# Nanobody edits against a Bifidobacteriaceae antitoxin SocA-like Panacea domain-containing protein

Target sequence: MTTALELANLFIKAHGYDLILNNVRLNTLVYWAQVESFRIWQKPVFTDHVEAWLMGPVALEVFQAFKGYGKRRLVLPRGEIASDQLSLSLVADVMDKYGFLTTYDLVCFTQRPGSAWQLAYQQGAESQITEDLILASTDGVVQPKSQGSLAAAIEQVNRTWPNTFRILKNA

Starting nanobody (both chains numbered sequentially): QVQLVESGGGLVQAGGSLRLSCAASGFTGSIYNMAWYRQAPGKEREWVAAIDVEWDPTKYADSVKGRFTISRDNAKNTVYLQMNSLKPEDTAVYYCYVYSERKYWGQGTQVTVSA

This is the structural model for those sequences.
Amino acid sequence: MTTALELANLFIKAHGYDLILNNVRLNTLVYWAQVESFRIWQKPVFTDHVEAWLMGPVALEVFQAFKGYGKRRLVLPRGEIASDQLSLSLVADVMDKYGFLTTYDLVCFTQRPGSAWQLAYQQGAESQITEDLILASTDGVVQPKSQGSLAAAIEQVNRTWPNTFRILKNA
Amino acid sequence: QVQLVESGGGLVQAGGSLRLSCAASGFTGSIYNMAWYRQAPGKEREWVAAIDVEWDPTKYADSVKGRFTISRDNAKNTVYLQMNSLKPEDTAVYYCYVYSERKYWGQGTQVTVSA
Repeated sequence: MTTALELANLFIKAHGYDLILNNVRLNTLVYWAQVESFRIWQKPVFTDHVEAWLMGPVALEVFQAFKGYGKRRLVLPRGEIASDQLSLSLVADVMDKYGFLTTYDLVCFTQRPGSAWQLAYQQGAESQITEDLILASTDGVVQPKSQGSLAAAIEQVNRTWPNTFRILKNA
Repeated sequence: QVQLVESGGGLVQAGGSLRLSCAASGFTGSIYNMAWYRQAPGKEREWVAAIDVEWDPTKYADSVKGRFTISRDNAKNTVYLQMNSLKPEDTAVYYCYVYSERKYWGQGTQVTVSA
């Protein structure tokens, strides 16, 4: 069983130079790896808790490792790097489905109504996104490539929080 | 020593306005999130508004959208909650929240809105 930080370090090692990974995007991709693990393998890839923060899902240990970088690109892993076949497969799958979304698109998709993030966040900022919430949500079923799903997510999030993520459109 | 000091609470008539302030001091590292929560008697503490310090977006609970505005002054590490069009259901103790290396809470300031 890998940690969320070891998985984050694998995202950076594998893709830190071919994509711009900021702290928000990295934490969100780590979250989607957990969702993909539930979808494909019916088990978690890591046991770290994930919280619903204002900017998206956060594994605290990943945030702590990369805090202070602000919006800057992350290119250097911090600590051990996941190397097991499950982690490698999940990183590849997540990058195929989510990796080239802009930070704005990814955040809107992740925060859409019916998402696990949204279900946790309405209970309070920084509430835990549990396995039960992921399973009760549409996160395991709806993907950005599904017809209309990304556009609908962007529209719905901008309706709920007008102008909140406008700064991310130019990032 | 980390301190969060709320001020600006009080008694106000429905339809009125108040501005809450929370001065944050004693932090050795960066502040990443600031928020306001409230707790009415006999109820659970609920989130009201939040601001992300690094990325600057704000969010509001549905019950306060359009009436409350969260803002901050980076130079003073101070967060504000401008509360307009106050209603009796806004009566609560309002708590400042800050995340830095851990989660910090203020002691609270009472807001009472009379009919």

All structures were predicted, and effects on binding were computed from them rather than measured.

## CDR2 and CDR3 contacts

The first mutant combined E54→M in CDR2 with R102→G in CDR3. Binder E54 had rested against target G70, while R102 had no steady contact. Predicted binding improved greatly over the starting design, and this mutant became the parent. M54 kept G70 and also packed on target F63 and K67, and binder Y32 gained contacts with target W53, L60 and Q64. A flexible, nonpolar methionine plausibly suited the F63 ring better than a carboxylate. G102 made no steady contact, but the pairing left its share of the gain unknown.

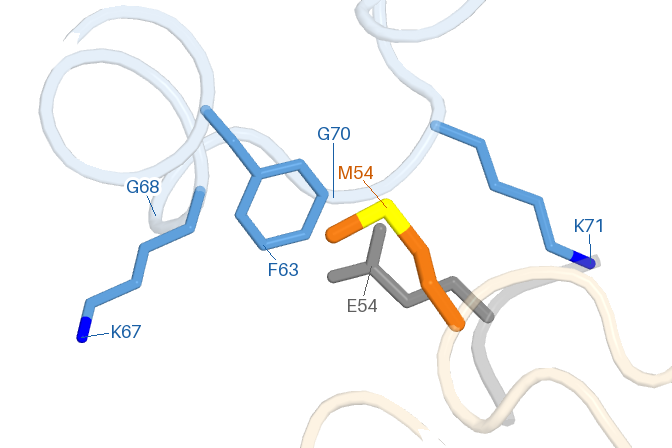
E54→M near target F63, K67 and G70, with the old side chain in gray, the new one in orange and target residues in blue. Each close-up shows one of several predicted models, with close polar atoms joined by dashes; some don't hold up in repeat predictions, and the text doesn't count them.

E101→Y replaced a CDR3 glutamate that hydrogen-bonded to target Q64. Modelled binding went down, and the parent was kept. The tyrosine still bonded to Q64 and added packing on it and on target L60, so the contacts did not explain the loss.

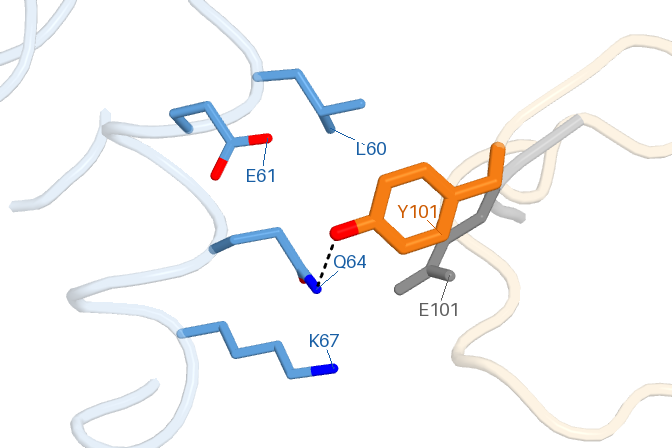
E101→Y beside target L60 and Q64.

K59→G in CDR2 was paired with K103→R in CDR3. Binder K59 had hydrogen-bonded to target Q111 and the L54 backbone while lying against L54, W161, T164 and F165; K103 only grazed target A125 and E126. Predicted binding suffered badly, and both edits were dropped. The mutant could not be placed on the target with confidence. Losing lysine's long hydrocarbon stem and bonding tip seemed the likelier cause, though the edits were not separated.

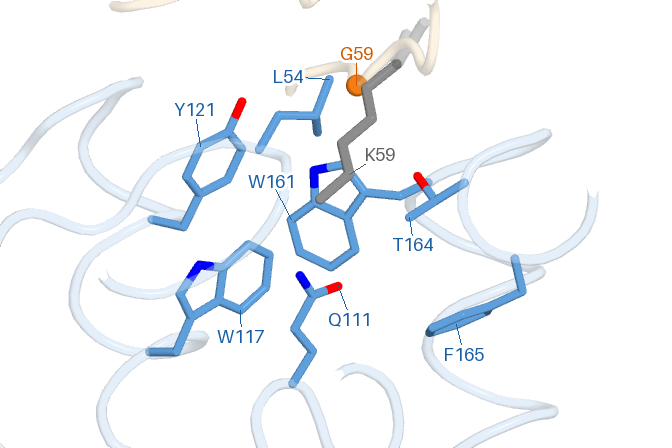
K59→G among target L54, Q111, W161, T164 and F165.

Y97→W enlarged a CDR3 residue that both packed on target E126 and hydrogen-bonded to it. Grafting it onto the parent loosened the predicted grip, so Y97 stayed. Tryptophan kept the packing but lost the bond, and binder Y32 traded its contacts with target W53, L60 and Q64 for one with K67. The tyrosine hydroxyl was probably better placed for the carboxylate than the indole NH.

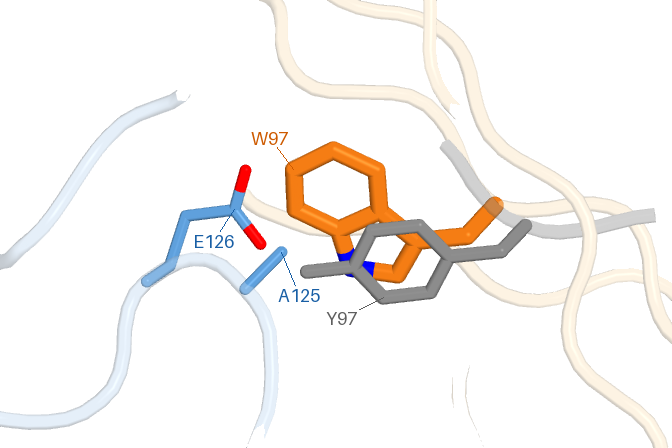
Y97→W next to target A125 and E126.

## Along CDR2 and into CDR1

I51→T changed a CDR2 residue that only brushed target L54. The computed result was far weaker binding, and the edit was discarded. Threonine brushed L54 in the same way, and the only contact lost was between binder Y32 and target L60, which hardly accounted for so large a drop. This isoleucine usually faces a nanobody's core, so a smaller, polar residue may have undermined the loop's support.

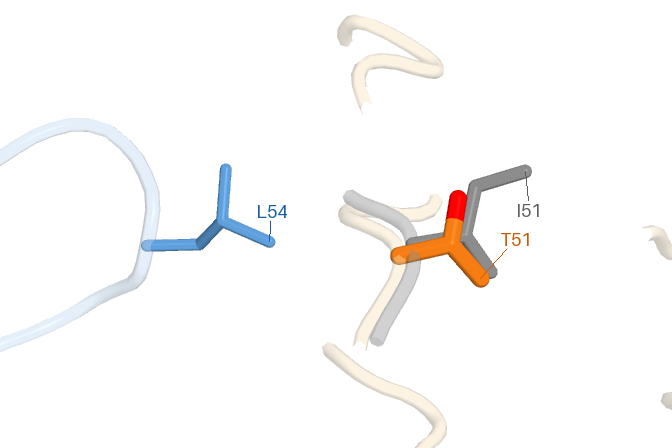
I51→T near target L54.

P57→I replaced a CDR2 proline that lay against target L54, M55 and T164. Predicted binding stayed about level, and the parent stood. Isoleucine kept M55 and reached target I167 and L168, while binder T58 gained a hydrogen bond to target N163. However, binder T58 and K59 both lost contacts with target T164. The gains and losses may simply have cancelled.

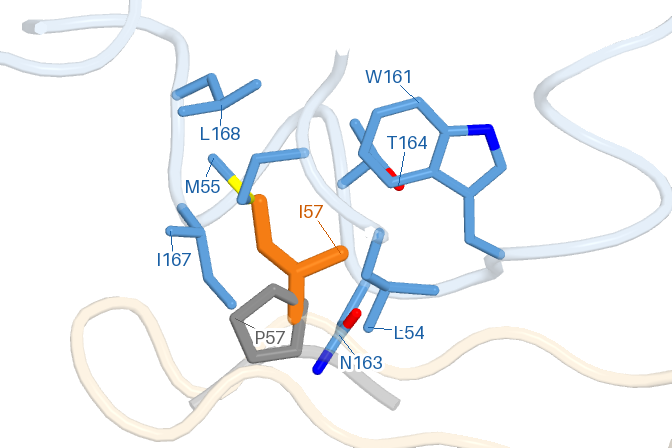
P57→I among target L54, M55, T164, I167 and L168.

D52→F and K59→Q came together in CDR2. Binder D52 had packed on target L54 and M55, and K59 had run along L54, W161, T164 and F165 to bond with Q111. Modelled binding suffered heavily, and neither edit was kept. No reliable bound arrangement emerged. Phenylalanine may have been too bulky for the aspartate's place, and glutamine lacked lysine's reach and charge. The result echoed the earlier K59 mutant without isolating either edit.

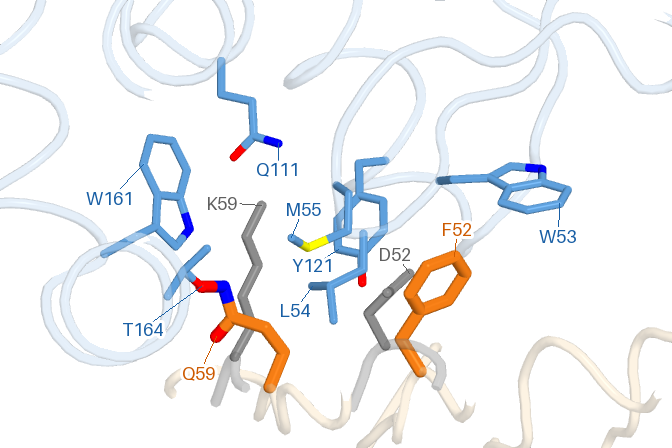
D52→F and K59→Q near target L54, M55, Q111 and W161.

The next mutant carried S30→D in CDR1 and M54→I in CDR2. Binder S30 had hydrogen-bonded to target K67, and M54 had touched F63, K67 and G70. The pair greatly loosened the parent's predicted hold and was set aside. D30 formed no steady contact, despite the opposite charge on K67. I54 kept F63 and G70 but not K67, and binder P57 and T58 lost touch with target T164. Either the lost serine bond or isoleucine's shorter, branched shape could have been responsible.

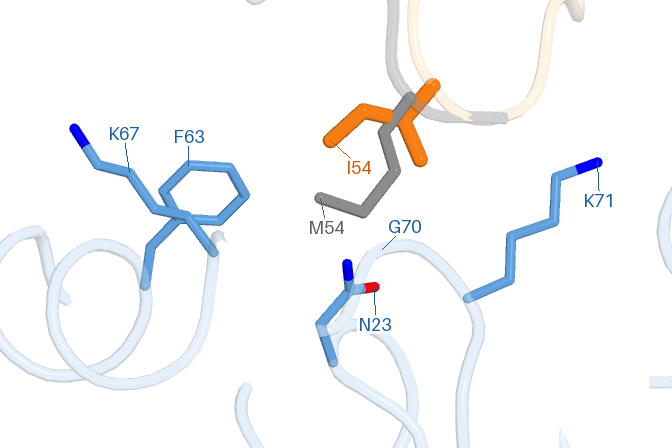
M54→I beside target F63, K67 and G70.

W55→E removed a CDR2 tryptophan nestled among target N22, V24, M55, K71, I167, L168 and A171. Binding was predicted to be much weaker than the parent's, and W55 was retained. The model found no dependable way to dock the mutant. A small, charged side chain probably could not replace the broad indole on this largely nonpolar patch, even with target K71 nearby.

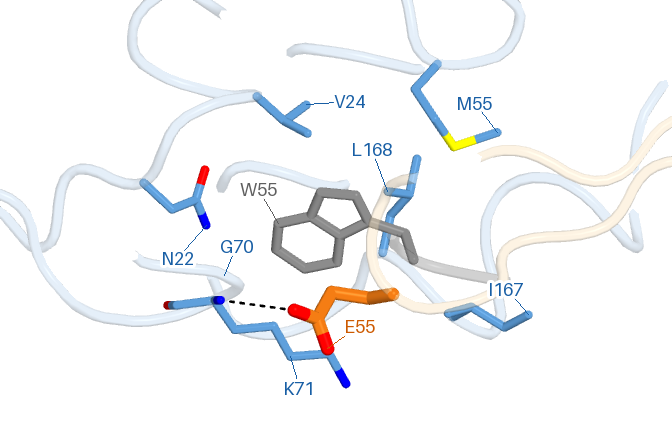
W55→E among target N22, V24, M55, K71, I167 and L168.

## Around target E126, M55 and F63

Y97→K put a positive charge where the binder's tyrosine had packed on and bonded to target E126. Computed binding fell sharply, leaving the parent in place. A salt bridge was conceivable, but the complex could not be modelled confidently. Together with the tryptophan result, this suggested that the site needed tyrosine's particular combination of ring and hydroxyl.

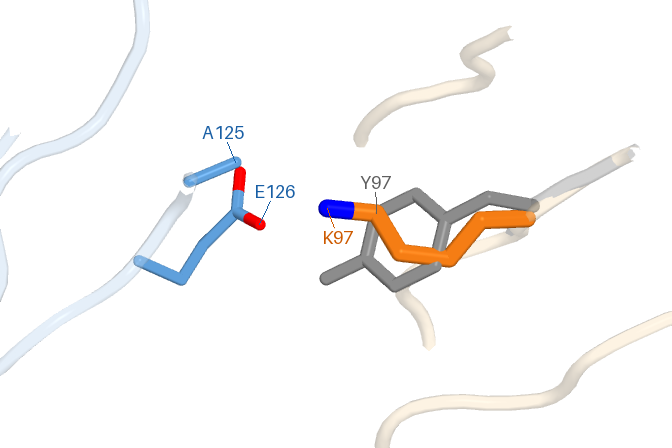
Y97→K near target A125 and E126, with the mutant overlaid on the parent's pose.

P57→A trimmed the binder proline that contacted target L54, M55 and T164. Predicted binding improved, and this mutant became the parent. Alanine touched target M55 and I167, and framework K65 gained packing on target T160, though binder T58 and K59 lost some contacts around T164. The contacts offered no clear explanation. Since isoleucine had been neutral, the benefit may have come from freeing the backbone without adding bulk.

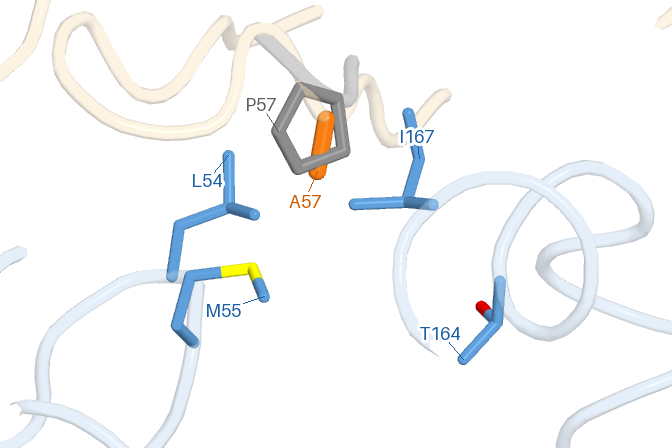
P57→A near target L54, M55, T164 and I167.

V53→L and M54→L altered adjacent CDR2 residues. Binder V53 had no steady contact, and M54 now sat on target F63 and G70. Adding the pair to the parent weakened its modelled grip, so it was not carried forward. L53 also lacked steady contacts, while the leucine at 54 kept both partners and added target K71. The contacts did not account for the decline. Branching at 54 may have fitted less well, or the larger residue at 53 may have disturbed the loop.

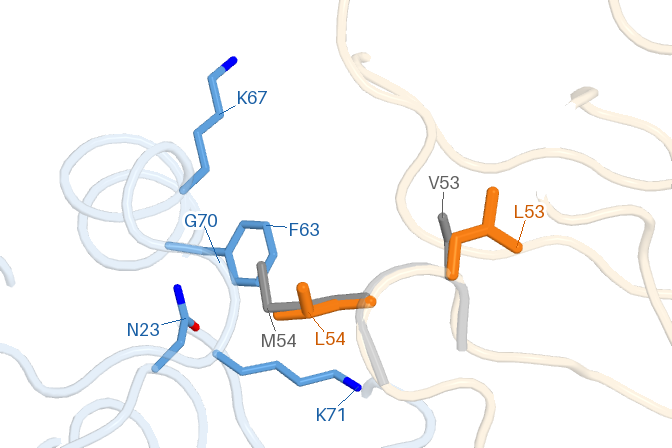
V53→L and M54→L near target F63, G70 and K71.

Y32→K in CDR1 was combined with K103→Y in CDR3. Binder Y32 had packed on target W53, L60 and F63 and hydrogen-bonded to Q64, while K103 lay against target E126. Predicted binding was far weaker, and the parent was unchanged. The mutant had no convincing position on the target. Lysine was probably a poor substitute for a ring among nonpolar side chains, but removing the positive charge beside E126 could also have contributed.

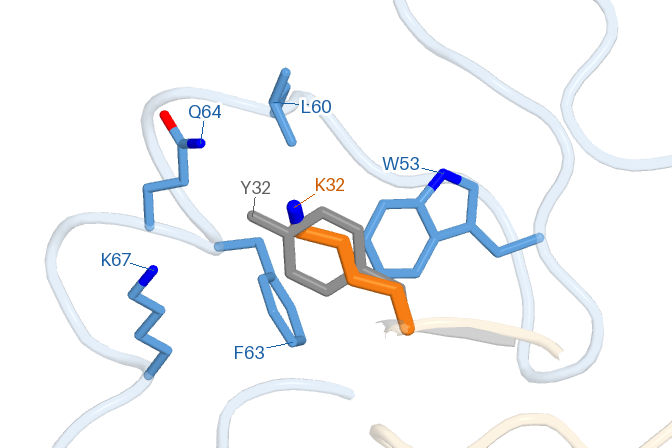
Y32→K among target W53, L60, F63 and Q64, with the mutant overlaid on the parent's pose.

## Polar contacts and the target F63 patch

E101→Q neutralized the binder glutamate that bonded to target Q64. Computed binding stayed roughly where it was, and the parent kept E101. Glutamine made no steady contact, and binder K65 lost its bond to the target T160 backbone. The bond from position 101 therefore seemed dispensable, which suggested that the earlier tyrosine's cost came from its bulk or shape.

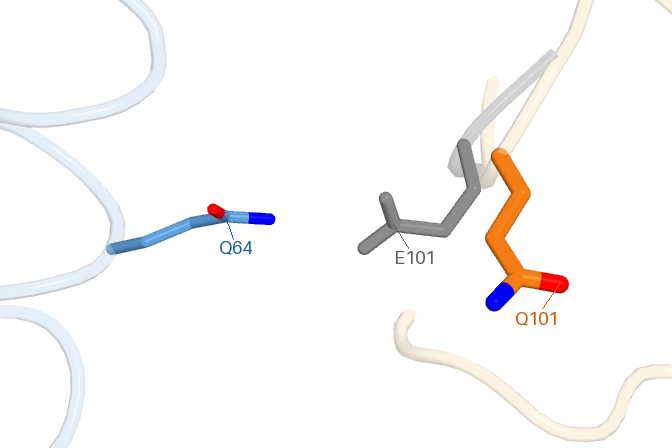
E101→Q beside target Q64.

Y99→R replaced a CDR3 tyrosine that, in the current parent, hydrogen-bonded to target E51 and packed on W53 and E126. Modelled binding improved, making this mutant the parent. Arginine formed a salt bridge with E51 and still lay against E126, though it gave up W53. Binder Y32 took over from S30 in bonding to target K67, and binder K59 gained packing on target Y121. A long, positive side chain likely suited the space between the target's glutamates.

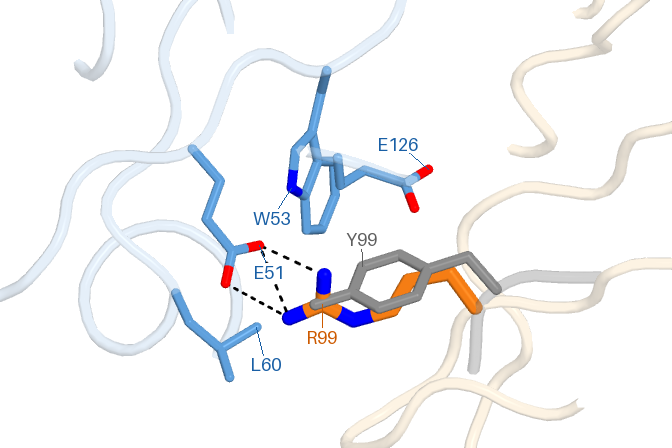
Y99→R among target E51, W53, L60 and E126.

R99→P then replaced the binder arginine that bridged to target E51 and packed on E126. This greatly loosened the predicted grip, and R99 stayed. Proline kept only the E126 packing. Binder Y32 also lost its bonds to target Q64 and K67, and framework W47 lost target W161. Unlike tyrosine or arginine, proline offered E51 no polar partner, and its rigid backbone may have distorted CDR3.

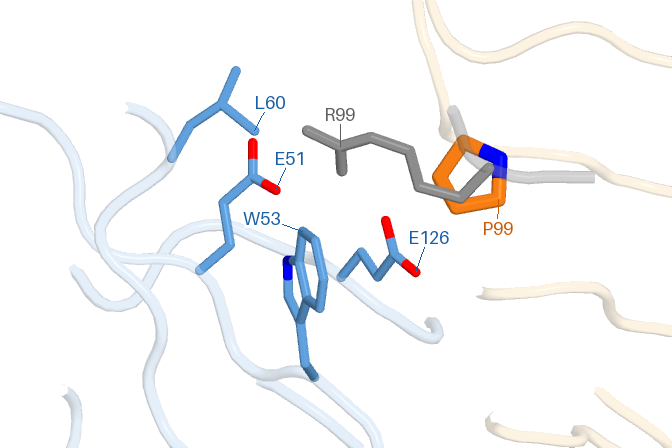
R99→P near target E51, W53 and E126.

N33→R lengthened a CDR1 residue that hydrogen-bonded to target E126. Binding was predicted to weaken, and the edit was dropped. Arginine made a salt bridge with E126 and packed on target W53 and L54, while binder T58 lost its bond to target N163. The richer local contacts did not explain the outcome. Crowding was one possibility, as binder Y97, R99 and K103 already clustered near E126.

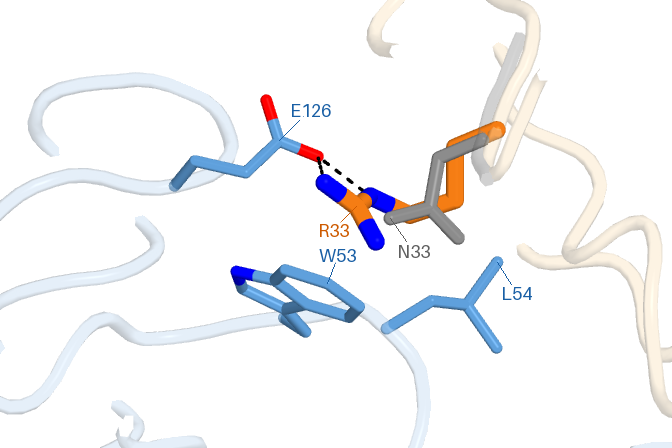
N33→R among target W53, L54 and E126.

G29→F in CDR1 was paired with M54→E, which restored the starting residue in CDR2. Binder G29 had no steady contact, and M54 packed on target F63 and G70. Predicted binding suffered greatly, and the parent was retained. F29 found no steady partner. E54 hydrogen-bonded to target N23 and the backbone of G68, Y69 and G70, but left F63. Binder Y32 lost target W53 and Q64, and binder N33 lost its bond to target E126. The new bonds may have drawn the nanobody into a poorer fit, consistent with the first mutant, although replacing the flexible glycine could also have hurt.

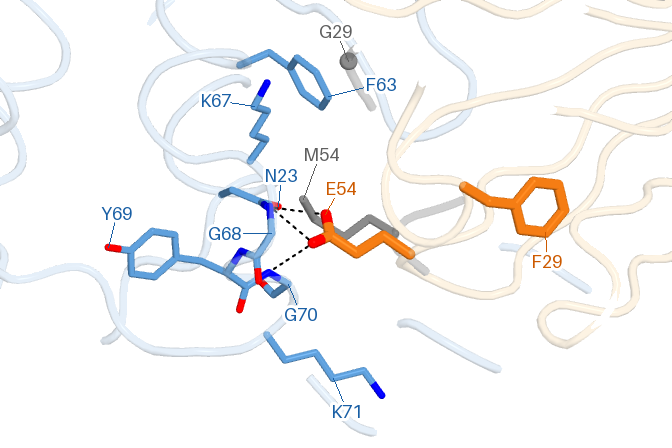
G29→F and M54→E, shown with target N23, F63, G68, Y69 and G70.

## The resulting interface

The best design carried E54→M, P57→A, Y99→R and R102→G. It was predicted to bind far better than the starting nanobody, with a confidently modelled interface.

Final sequence: QVQLVESGGGLVQAGGSLRLSCAASGFTGSIYNMAWYRQAPGKEREWVAAIDVMWDATKYADSVKGRFTISRDNAKNTVYLQMNSLKPEDTAVYYCYVRSEGKYWGQGTQVTVSA

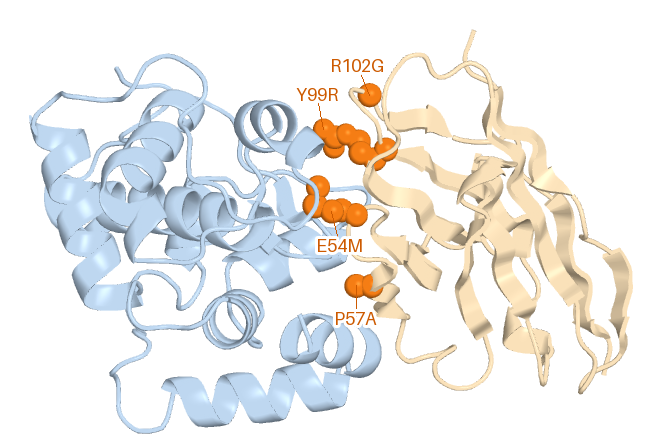
The whole final complex, with the target in pale blue, the binder in pale orange and side chains that differ from the start as orange spheres.

The predictions favored nonpolar packing from CDR2: binder W55 on the patch around target V24, M55 and L168, a small alanine at 57, and methionine at 54 against target F63 and G70. They also favored keeping binder Y32 against target W53 and F63, and the long K59 running past target W161 to Q111. The evidence for positions 32, 54 and 59 came only from paired edits.

Around target E51 and E126, the models preferred specific polar partners from the binder: arginine at 99, tyrosine at 97 and compact asparagine at 33. Positive charge helped at 99 but hurt at 33 and 97. The predictions also argued against glutamate at 55, proline at 99, tryptophan at 97, tyrosine at 101 and threonine in place of I51. Extra contacts alone were a poor guide to predicted binding.